# Nanobody design against a DUF3024 domain-containing protein from Chloroflexota

Target sequence: MNPTEYLIVIKTTIVANPIIASHQITRQRSSDYDAYIRVIASFIDNSRLEIMEYARITVEDDMELTRYSYHWMDSDNNLLIRWDNAEHYPDLPNFPYHLHDGDEKNVVPGEPMNISRVLDLIAERLEK

Starting nanobody (numbered sequentially, like the target): EVQLVESGGGLVQAGGSLRLSCVASGITLGSYIMAWYRQPPGNERDWVATIYRGRTNYADSVKGRFTVSRDNAKNTLYLQMNSLEPEDTATYYCWDYRRKIWGQGTLVTVSS

Modelled complex:
């Protein structure tokens, strides 16, 4: 998979997801070596997700998601959860993977994420 | 065991209407995220509509013609299809988004 194909897969995943009511790509770019995309998605409950992904081609000609941020907020723009892998919390278990749960200051250990996994977690929360 | 069973498909002339049903067993639909998909002959499954509590969303191709609803007392999801076009010919599936469960499908054929 090359960087341009990676962007197509991400955009297709967003368009095909049944809980996303609308989306806007606010930035995208690709080269022979990497891809970057930012998307704002609105869900069926009027919550929103700001998506940022940076991925690089590997030596095996596949794509690695190296940096991401998935910022989920309610209709009033209050943080619900943000999943990211920014290297700001080196003392947390499972560094650099973490999330901000309900409050920017409430940082807890996380797992590696991708858009499909985040969308599944959001759907789980919506059915609660 | 969880099952979704669609019914109500058939042959209808263009401009006609059909109502599809999806009866759930082994789960209670309640507030679950449920969707309708369709698979035209020889094509991939396409999203049609989603229902989540009192909110709905539709593919552009069916907006204003199709209405998704549910009856929690009957544990049943519905798709009301009006102003049918030959392009609506497909096998229609209900889908439990979180549990990744498909129904068996019901065939709708729209003739001109």
């Amino acid at each position: 998979m090359n960087p341009t194909e990676y962007l197509i897969v991400i955009k297709t995943t967003i368009v095909a997801n049944p809980i996303i009511a609308s989306h806007q790509i606010t930035r995208q770019r690709s080269s022979d070596y990497d891809a970057y995309i930012r998307v704002i998605a609105s869900f069926i409950d009027n919550s929103r997700l700001e998506i940022m992904e940076y991925a690089r081609i590997t030596v095996e000609d596949d794509m690695e998601l190296t940096r991401y941020s998935y910022h989920w907020m309610d209709s009033d723009n209050n943080l619900l959860i943000r999943w990211d892998n920014a290297e700001h919390y080196p003392d947390l278990p499972n560094f650099p993977y973490h999330l901000h749960d309900g409050d920017e200051k409430n940082v807890v250990p996380g797992e590696p994420m991708n858009i499909s996994r985040v969308l599944d977690l959001i759907a789980e929360r919506l059915e609660k | 065991e969880v099952q979704l069973v669609e019914s109500g498909g058939g042959l209808v002339q263009a401009g006609g209407s059909l109502r599809l049903s999806c009866v759930a067993s082994g789960i209670t639909l309640g507030s679950y995220i449920m969707a309708w998909y369709r698979q035209p002959p020889g094509n991939e499954r396409d999203w049609v509509a989603t229902i989540y509590r009192g909110r709905t969303n539709y593919a552009d191709s069916v907006k204003g013609r199709f209405t998704v609803s549910r009856d929690n007392a009957k544990n049943t999801l519905y798709l009301q299809m009006n102003s049918l076009e030959p392009e609506d010919t497909a096998t229609y599936y209900c889908w439990d988004y979180r549990r990744k469960i498909w129904g068996q499908g019901t065939l709708v054929t729209v003739s001109s």

All structures and binding changes described here came from computation, and none was observed in an experiment.

## 1. R55H

With R55H, in the nanobody's CDR2, predicted affinity rose sharply. Arg55 had rested against the target's loop residues Ile44 and Asp45, hydrogen bonding to the Ile44 backbone and to Asn46. His55 gave up the Asn46 bond but kept the rest, while the nanobody's Ser31 gained a hydrogen bond to the backbone of target Glu127. A compact ring may serve this loop with less loss of flexibility than a long arginine. This variant became the current lead.

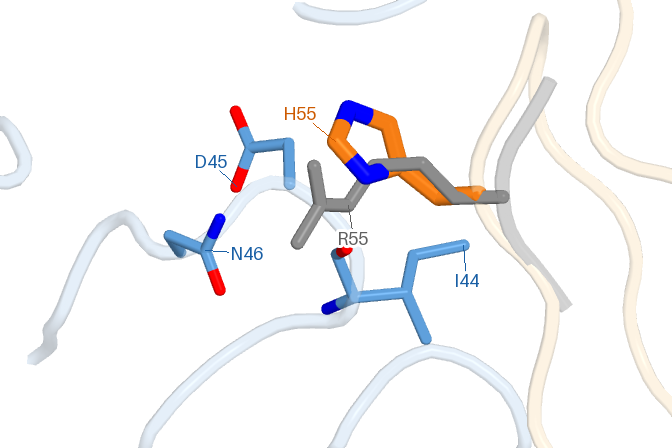
R55H beside target Ile44, Asp45 and Asn46, with the old side chain in gray, the new one in orange and target residues in blue. Throughout, dashed lines are the polar contacts of just the one model drawn; only those that persist from model to model count as bonds in the text.

## 2. Y97R

The CDR3 swap Y97R was predicted to be severely damaging. Tyr97 had hydrogen bonded to the target's Asn17 and lain against Asn17, Pro18, Ile19 and the helix residue Ala123. With arginine, the complex could not be modelled reliably. A flexible, charged side chain probably suited this mostly nonpolar patch poorly, and the lead kept its tyrosine.

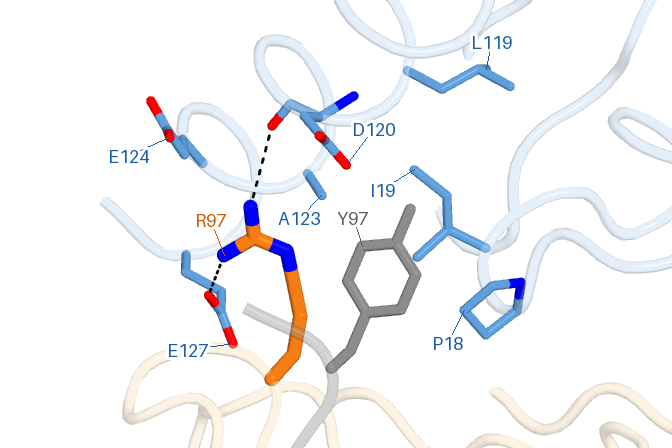
Y97R with target Pro18, Ile19, Leu119, Asp120, Ala123, Glu124 and Glu127.

## 3. Y52F

Y52F, in CDR2, was tolerated, with predicted affinity about level. Tyr52 had touched the target's Ile44, Asp45 and Leu126 and hydrogen bonded to the Leu126 backbone. Phenylalanine, lacking the hydroxyl, lost that bond but kept the packing and reached Glu127, while the nanobody's Ile33 lost touch with Leu126. The ring seemed to matter more than its hydroxyl. The swap was not carried forward.

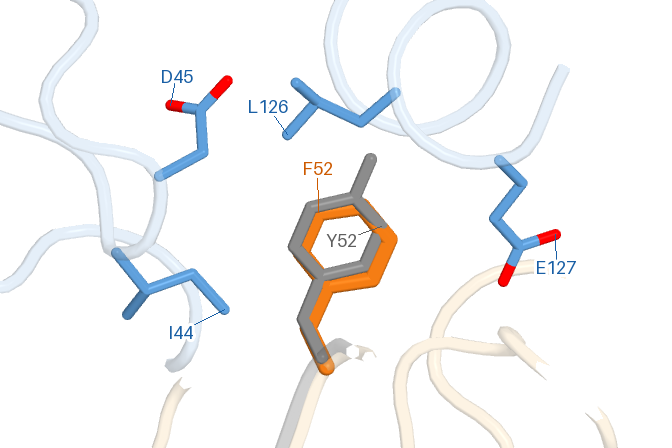
Y52F with target Ile44, Asp45, Leu126 and Glu127.

## 4. Y32K

Predicted affinity was higher with Y32K, in CDR1. Both tyrosine and lysine leaned against the target's Glu127, so the contacts alone did not explain the gain. A positive charge may have complemented the acidic end of this helix, although no salt bridge appeared. Lys32 joined His55 in the current lead.

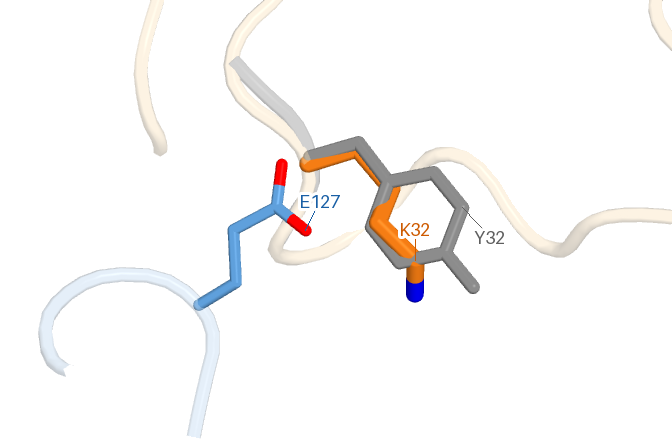
Y32K next to target Glu127.

## 5. Y97M

The Y97M variant, changed in CDR3, was far inferior by the score and was dropped. Methionine preserved the contacts with the target's Pro18, Ile19 and Ala123 but lost both the packing and the hydrogen bond at Asn17. Hydrophobic character alone appeared insufficient where tyrosine had offered a flat, rigid ring with a polar tip.

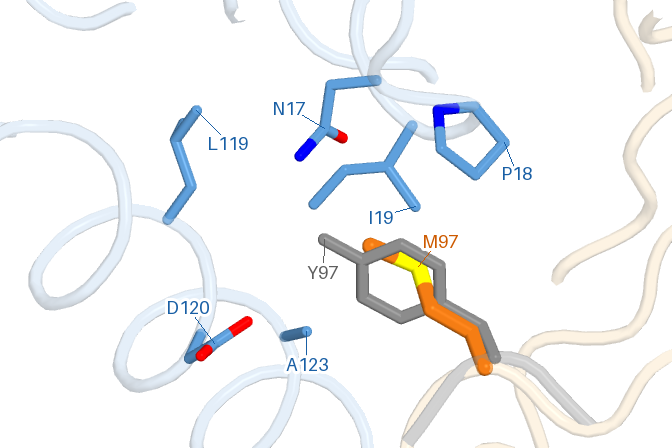
Y97M with target Asn17, Pro18, Ile19, Leu119, Asp120 and Ala123.

## 6. T50N/Y52R

When T50N/Y52R was made in CDR2, predicted affinity fell steeply. In the lead, Thr50 hydrogen bonded to the backbone of target Pro18 and sat against Pro18 and Ile44, while the ring of Tyr52 spanned Ile44, Asp45 and Leu126. The variant had no dependable binding arrangement and was set aside. Both swaps brought more polar groups to largely nonpolar surfaces, but this variant could not separate their effects.

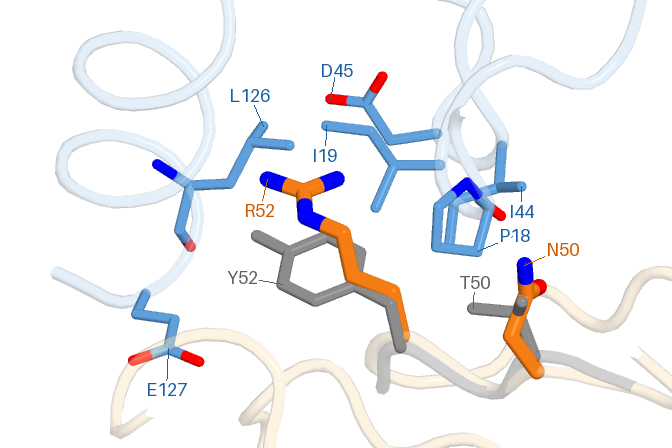
T50N/Y52R laid onto the earlier design's pose, with target Pro18, Ile19, Ile44, Asp45, Leu126 and Glu127.

## 7. R53K

R53K, in CDR2, left predicted affinity essentially unchanged. Arg53 had hydrogen bonded to the backbone of Lys128, the last residue of the target sequence. Lysine kept the positive charge but only grazed Leu126 and Lys128, suggesting that the bond contributed little. The lead retained Arg53.

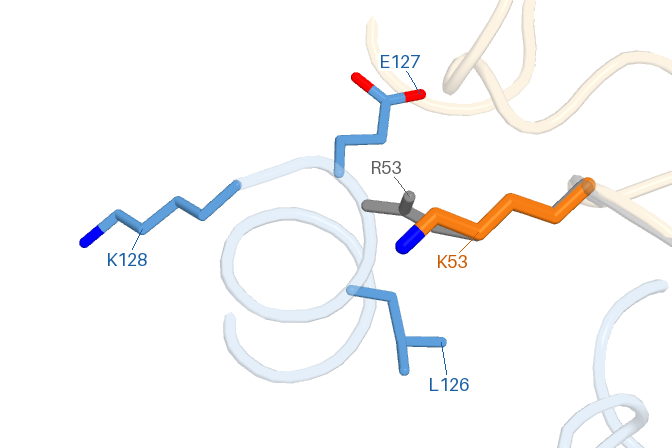
R53K with target Leu126, Glu127 and Lys128.

## 8. N57A

The CDR2 swap N57A was predicted to be strongly damaging and was not kept. Asn57 had fitted against the target's strand residue Ala21 and loop residue Ile44, both of which alanine scarcely reached. Trimming the side chain to a methyl group probably left this nonpolar patch underfilled.

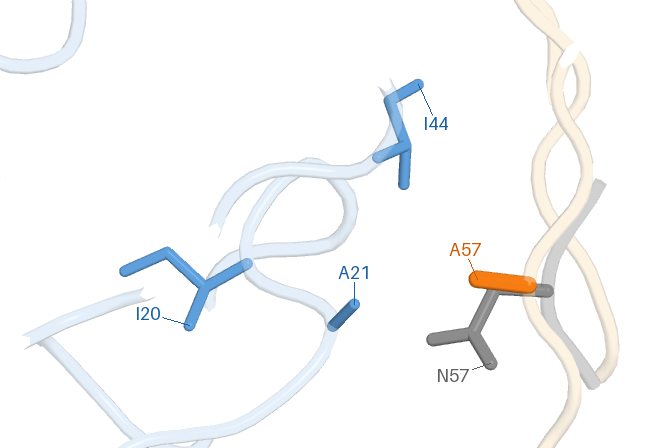
N57A with target Ile20, Ala21 and Ile44.

## 9. R98I

With R98I, in CDR3, predicted affinity was lower. Arg98 had lain along the target helix at Ala123, Glu124 and Glu127, forming salt bridges with the glutamates. Isoleucine touched the same residues but could not pair with their charges, which likely accounted for the loss. Arg98 stayed in the lead.

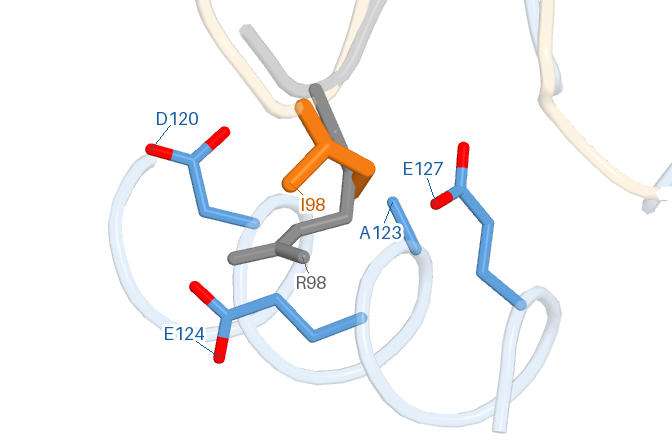
R98I with target Asp120, Ala123, Glu124 and Glu127.

## 10. S31T/T50D

S31T/T50D, spanning CDR1 and CDR2, was much inferior by the score. Ser31 had bonded to the backbone of target Glu127, and Thr50 to that of Pro18, but the variant's placement was too uncertain for its contacts to be read. Burying a charged aspartate against the target's Pro18 and Ile44 could be costly, though the added methyl at nanobody position 31 may also have contributed. Neither swap was kept.

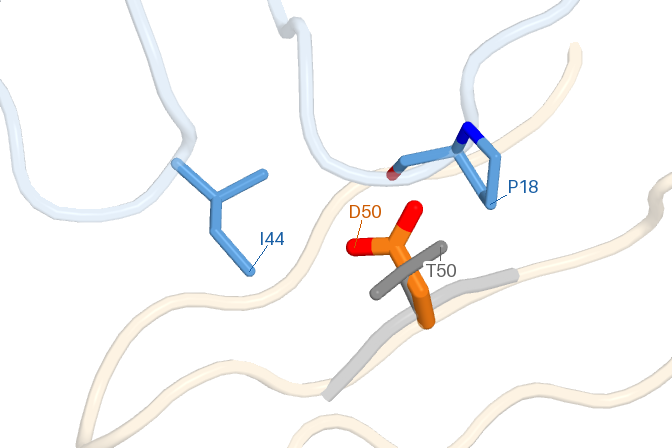
T50D laid onto the earlier design's pose, with target Pro18 and Ile44.

## 11. S31H/K32N

Predicted affinity fell a long way with the CDR1 pair S31H/K32N. The hydrogen bond from Ser31 to the target's Glu127 backbone disappeared, as did the close contact of Lys32 with that residue, and His31 and Asn32 merely brushed it. The looser fit and the loss of positive charge were both plausible causes, and neither swap could be singled out. The lead was unchanged.

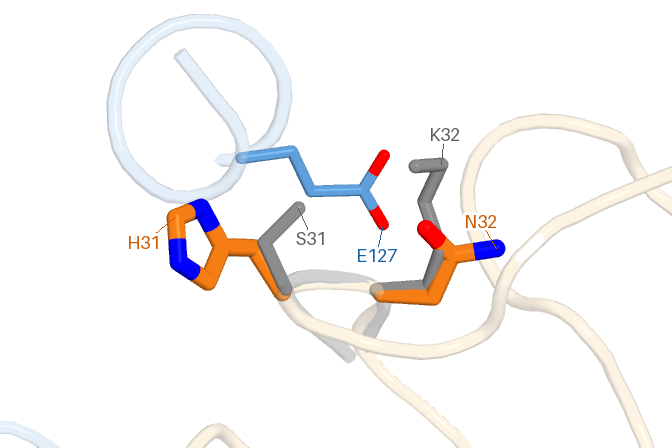
S31H/K32N beside target Glu127.

## 12. T50N

On its own, the CDR2 swap T50N was predicted to be highly damaging and was discarded. As in variant 6, no trustworthy complex emerged, so this swap was enough to cause a large loss even with Tyr52 intact. Threonine offers a hydroxyl suited to the target's Pro18 backbone and a methyl suited to Pro18 and Ile44. The longer, more polar asparagine probably could not fill both roles.

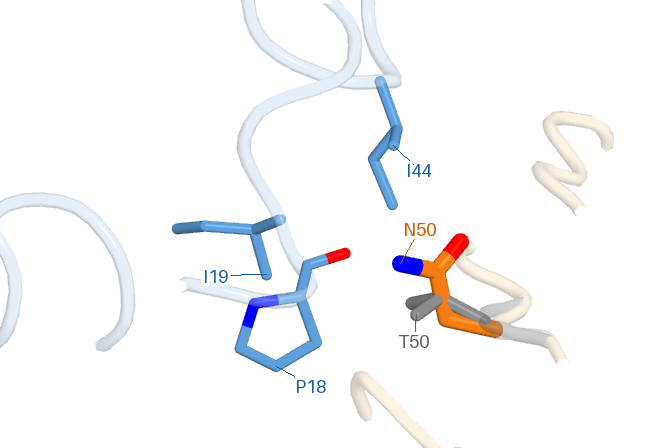
T50N laid onto the earlier design's pose, with target Pro18, Ile19 and Ile44.

## 13. W95D

W95D, at the base of CDR3, gave a much lower predicted affinity. Trp95 had rested on the target's Pro18, a favorable pairing of aromatic and proline rings, whereas Asp95 made no consistent contact with the target. Elsewhere in the nanobody, Lys32 lost its contact with Glu127, and Asn57 gained hydrogen bonds to the backbones of target Pro18 and Ile20. Those bonds apparently could not compensate for the missing ring, which may also have supported the nanobody's own loops. Trp95 was retained.

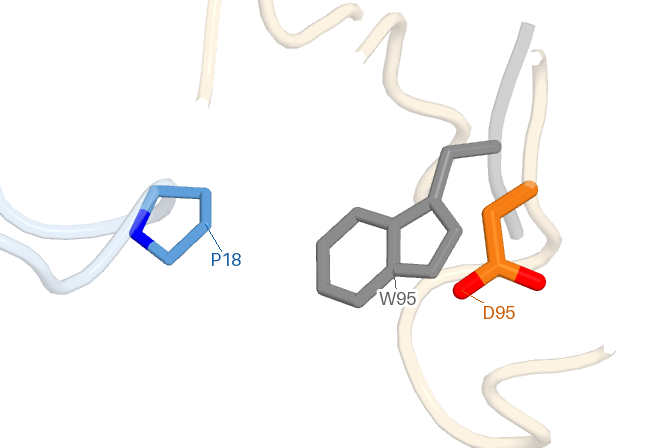
W95D near target Pro18.

## 14. R98F

By the score, the CDR3 variant R98F was far inferior to the current lead, which stood. Phenylalanine could not reproduce the salt bridges from Arg98 to the target's Glu124 and Glu127, and the model did not settle on a reliable complex. The loss exceeded that of R98I, perhaps because a bulky, rigid ring also fitted poorly against the helix.

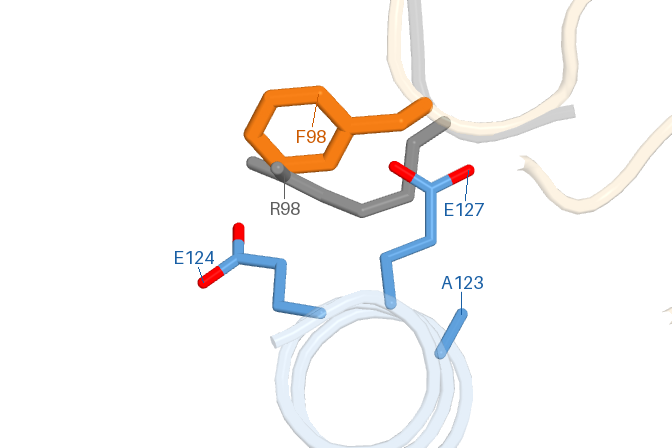
R98F with target Ala123, Glu124 and Glu127.

## 15. S31G/N57L

S31G/N57L, in CDR1 and CDR2, was predicted to be advantageous. Gly31 lost the serine's hydrogen bond to the backbone of target Glu127 and stayed only marginally in contact. Leu57 kept the asparagine's contacts with the target's Ala21 and Ile44 and added Ile19. Better filling of this nonpolar patch would agree with the loss seen for N57A, but glycine might also have let CDR1 relax, so the gain could not be assigned to either swap. Both passed into the current lead.

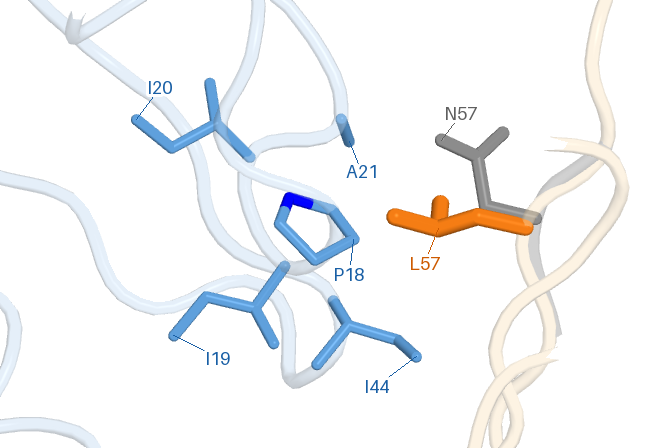
N57L with target Pro18, Ile19, Ile20, Ala21 and Ile44.

## 16. Y52K/R53Y

With the CDR2 pair Y52K/R53Y, predicted affinity fell heavily. The swaps removed the ring that had lain on the target's Ile44, Asp45 and Leu126, along with the arginine that had bonded to the Lys128 backbone. The resulting complex was too uncertain to interpret. The tolerated Y52F and R53K had preserved the ring and the positive charge, respectively, so losing either feature could have mattered here. The pair was not adopted.

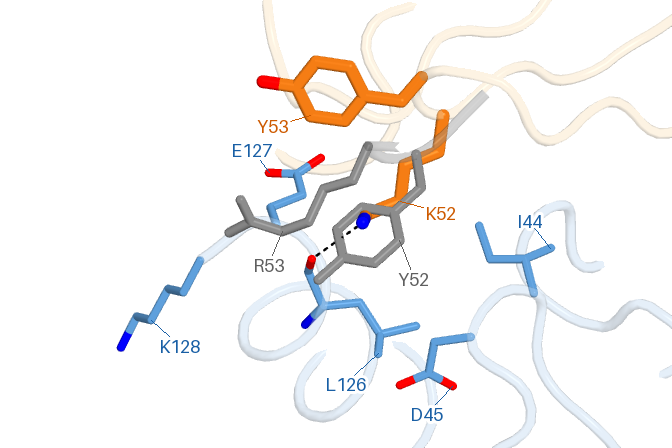
Y52K/R53Y with target Ile44, Asp45, Leu126, Glu127 and Lys128.

## 17. Y97N

The CDR3 variant Y97N had a lower predicted affinity than the current lead, and Tyr97 stayed. The short asparagine lost the hydrogen bond to the target's Asn17 and only skimmed Pro18, Ile19 and Ala123. As with arginine and methionine, it seemed unable to match the shape and reach of tyrosine. The contacts did not explain why this loss was milder than that of Y97M.

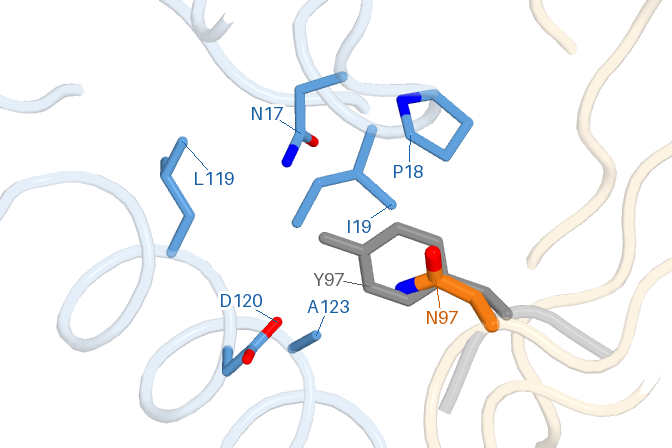
Y97N with target Asn17, Pro18, Ile19, Leu119, Asp120 and Ala123.

## 18. R99F

R99F, in CDR3, was predicted to be very damaging and was left out. Arg99 had formed a salt bridge with the target's Glu127, which an uncharged ring cannot make, and the variant could not be placed on the target with any certainty. The lost charge may have mattered all the more because the nanobody's own Asp96 lay close to Glu127, where like charges would repel.

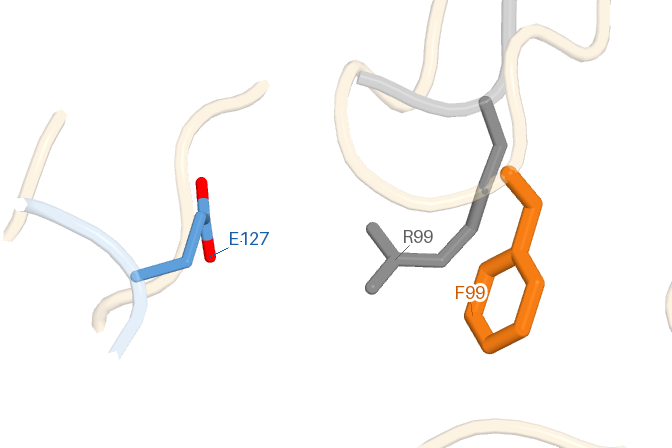
R99F near target Glu127.

## The final design

The best design overall was variant 15, carrying S31G/Y32K/R55H/N57L. Its predicted affinity was much higher than that of the starting nanobody, and its interface was modelled with confidence.

Final sequence: EVQLVESGGGLVQAGGSLRLSCVASGITLGGKIMAWYRQPPGNERDWVATIYRGHTLYADSVKGRFTVSRDNAKNTLYLQMNSLEPEDTATYYCWDYRRKIWGQGTLVTVSS

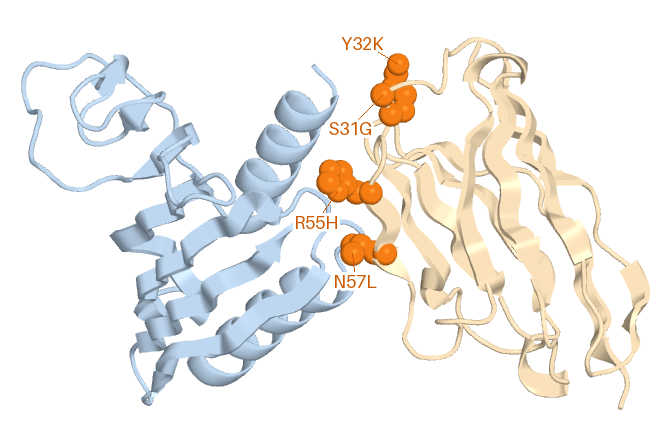
The whole final complex, with the target in pale blue, the nanobody in pale orange and the side chains that differ from the start as orange spheres.

## What the predictions favor

Around the target's Asn17 to Ala21 and Ile44, the predictions favored close, mostly nonpolar packing with well-placed hydrogen bonds. On the nanobody this meant Tyr97, with both ring and hydroxyl, Trp95 against Pro18, and the small Thr50. Position 57 appeared to need more bulk than alanine, and leucine suited it, though it was tried only together with Gly31. The nanobody's Ile33 and framework Trp47 also contacted this surface but were never varied.

At the target's Ile44, Asp45 and Leu126, the predictions favored rings: histidine over arginine at nanobody position 55, and either tyrosine or phenylalanine at 52. Along the acidic helix at target Glu124 and Glu127, they favored positive charge from the nanobody's Arg98, Arg99 and Lys32. Either arginine or lysine served at position 53.

The changes to avoid, on these predictions, were hydrophobic replacements for Arg98 or Arg99, asparagine at 50, alanine at 57, and giving up the aromatic side chain at 95 or 97. Charged residues at 50 or 52 were also suspect, although they appeared only in paired swaps.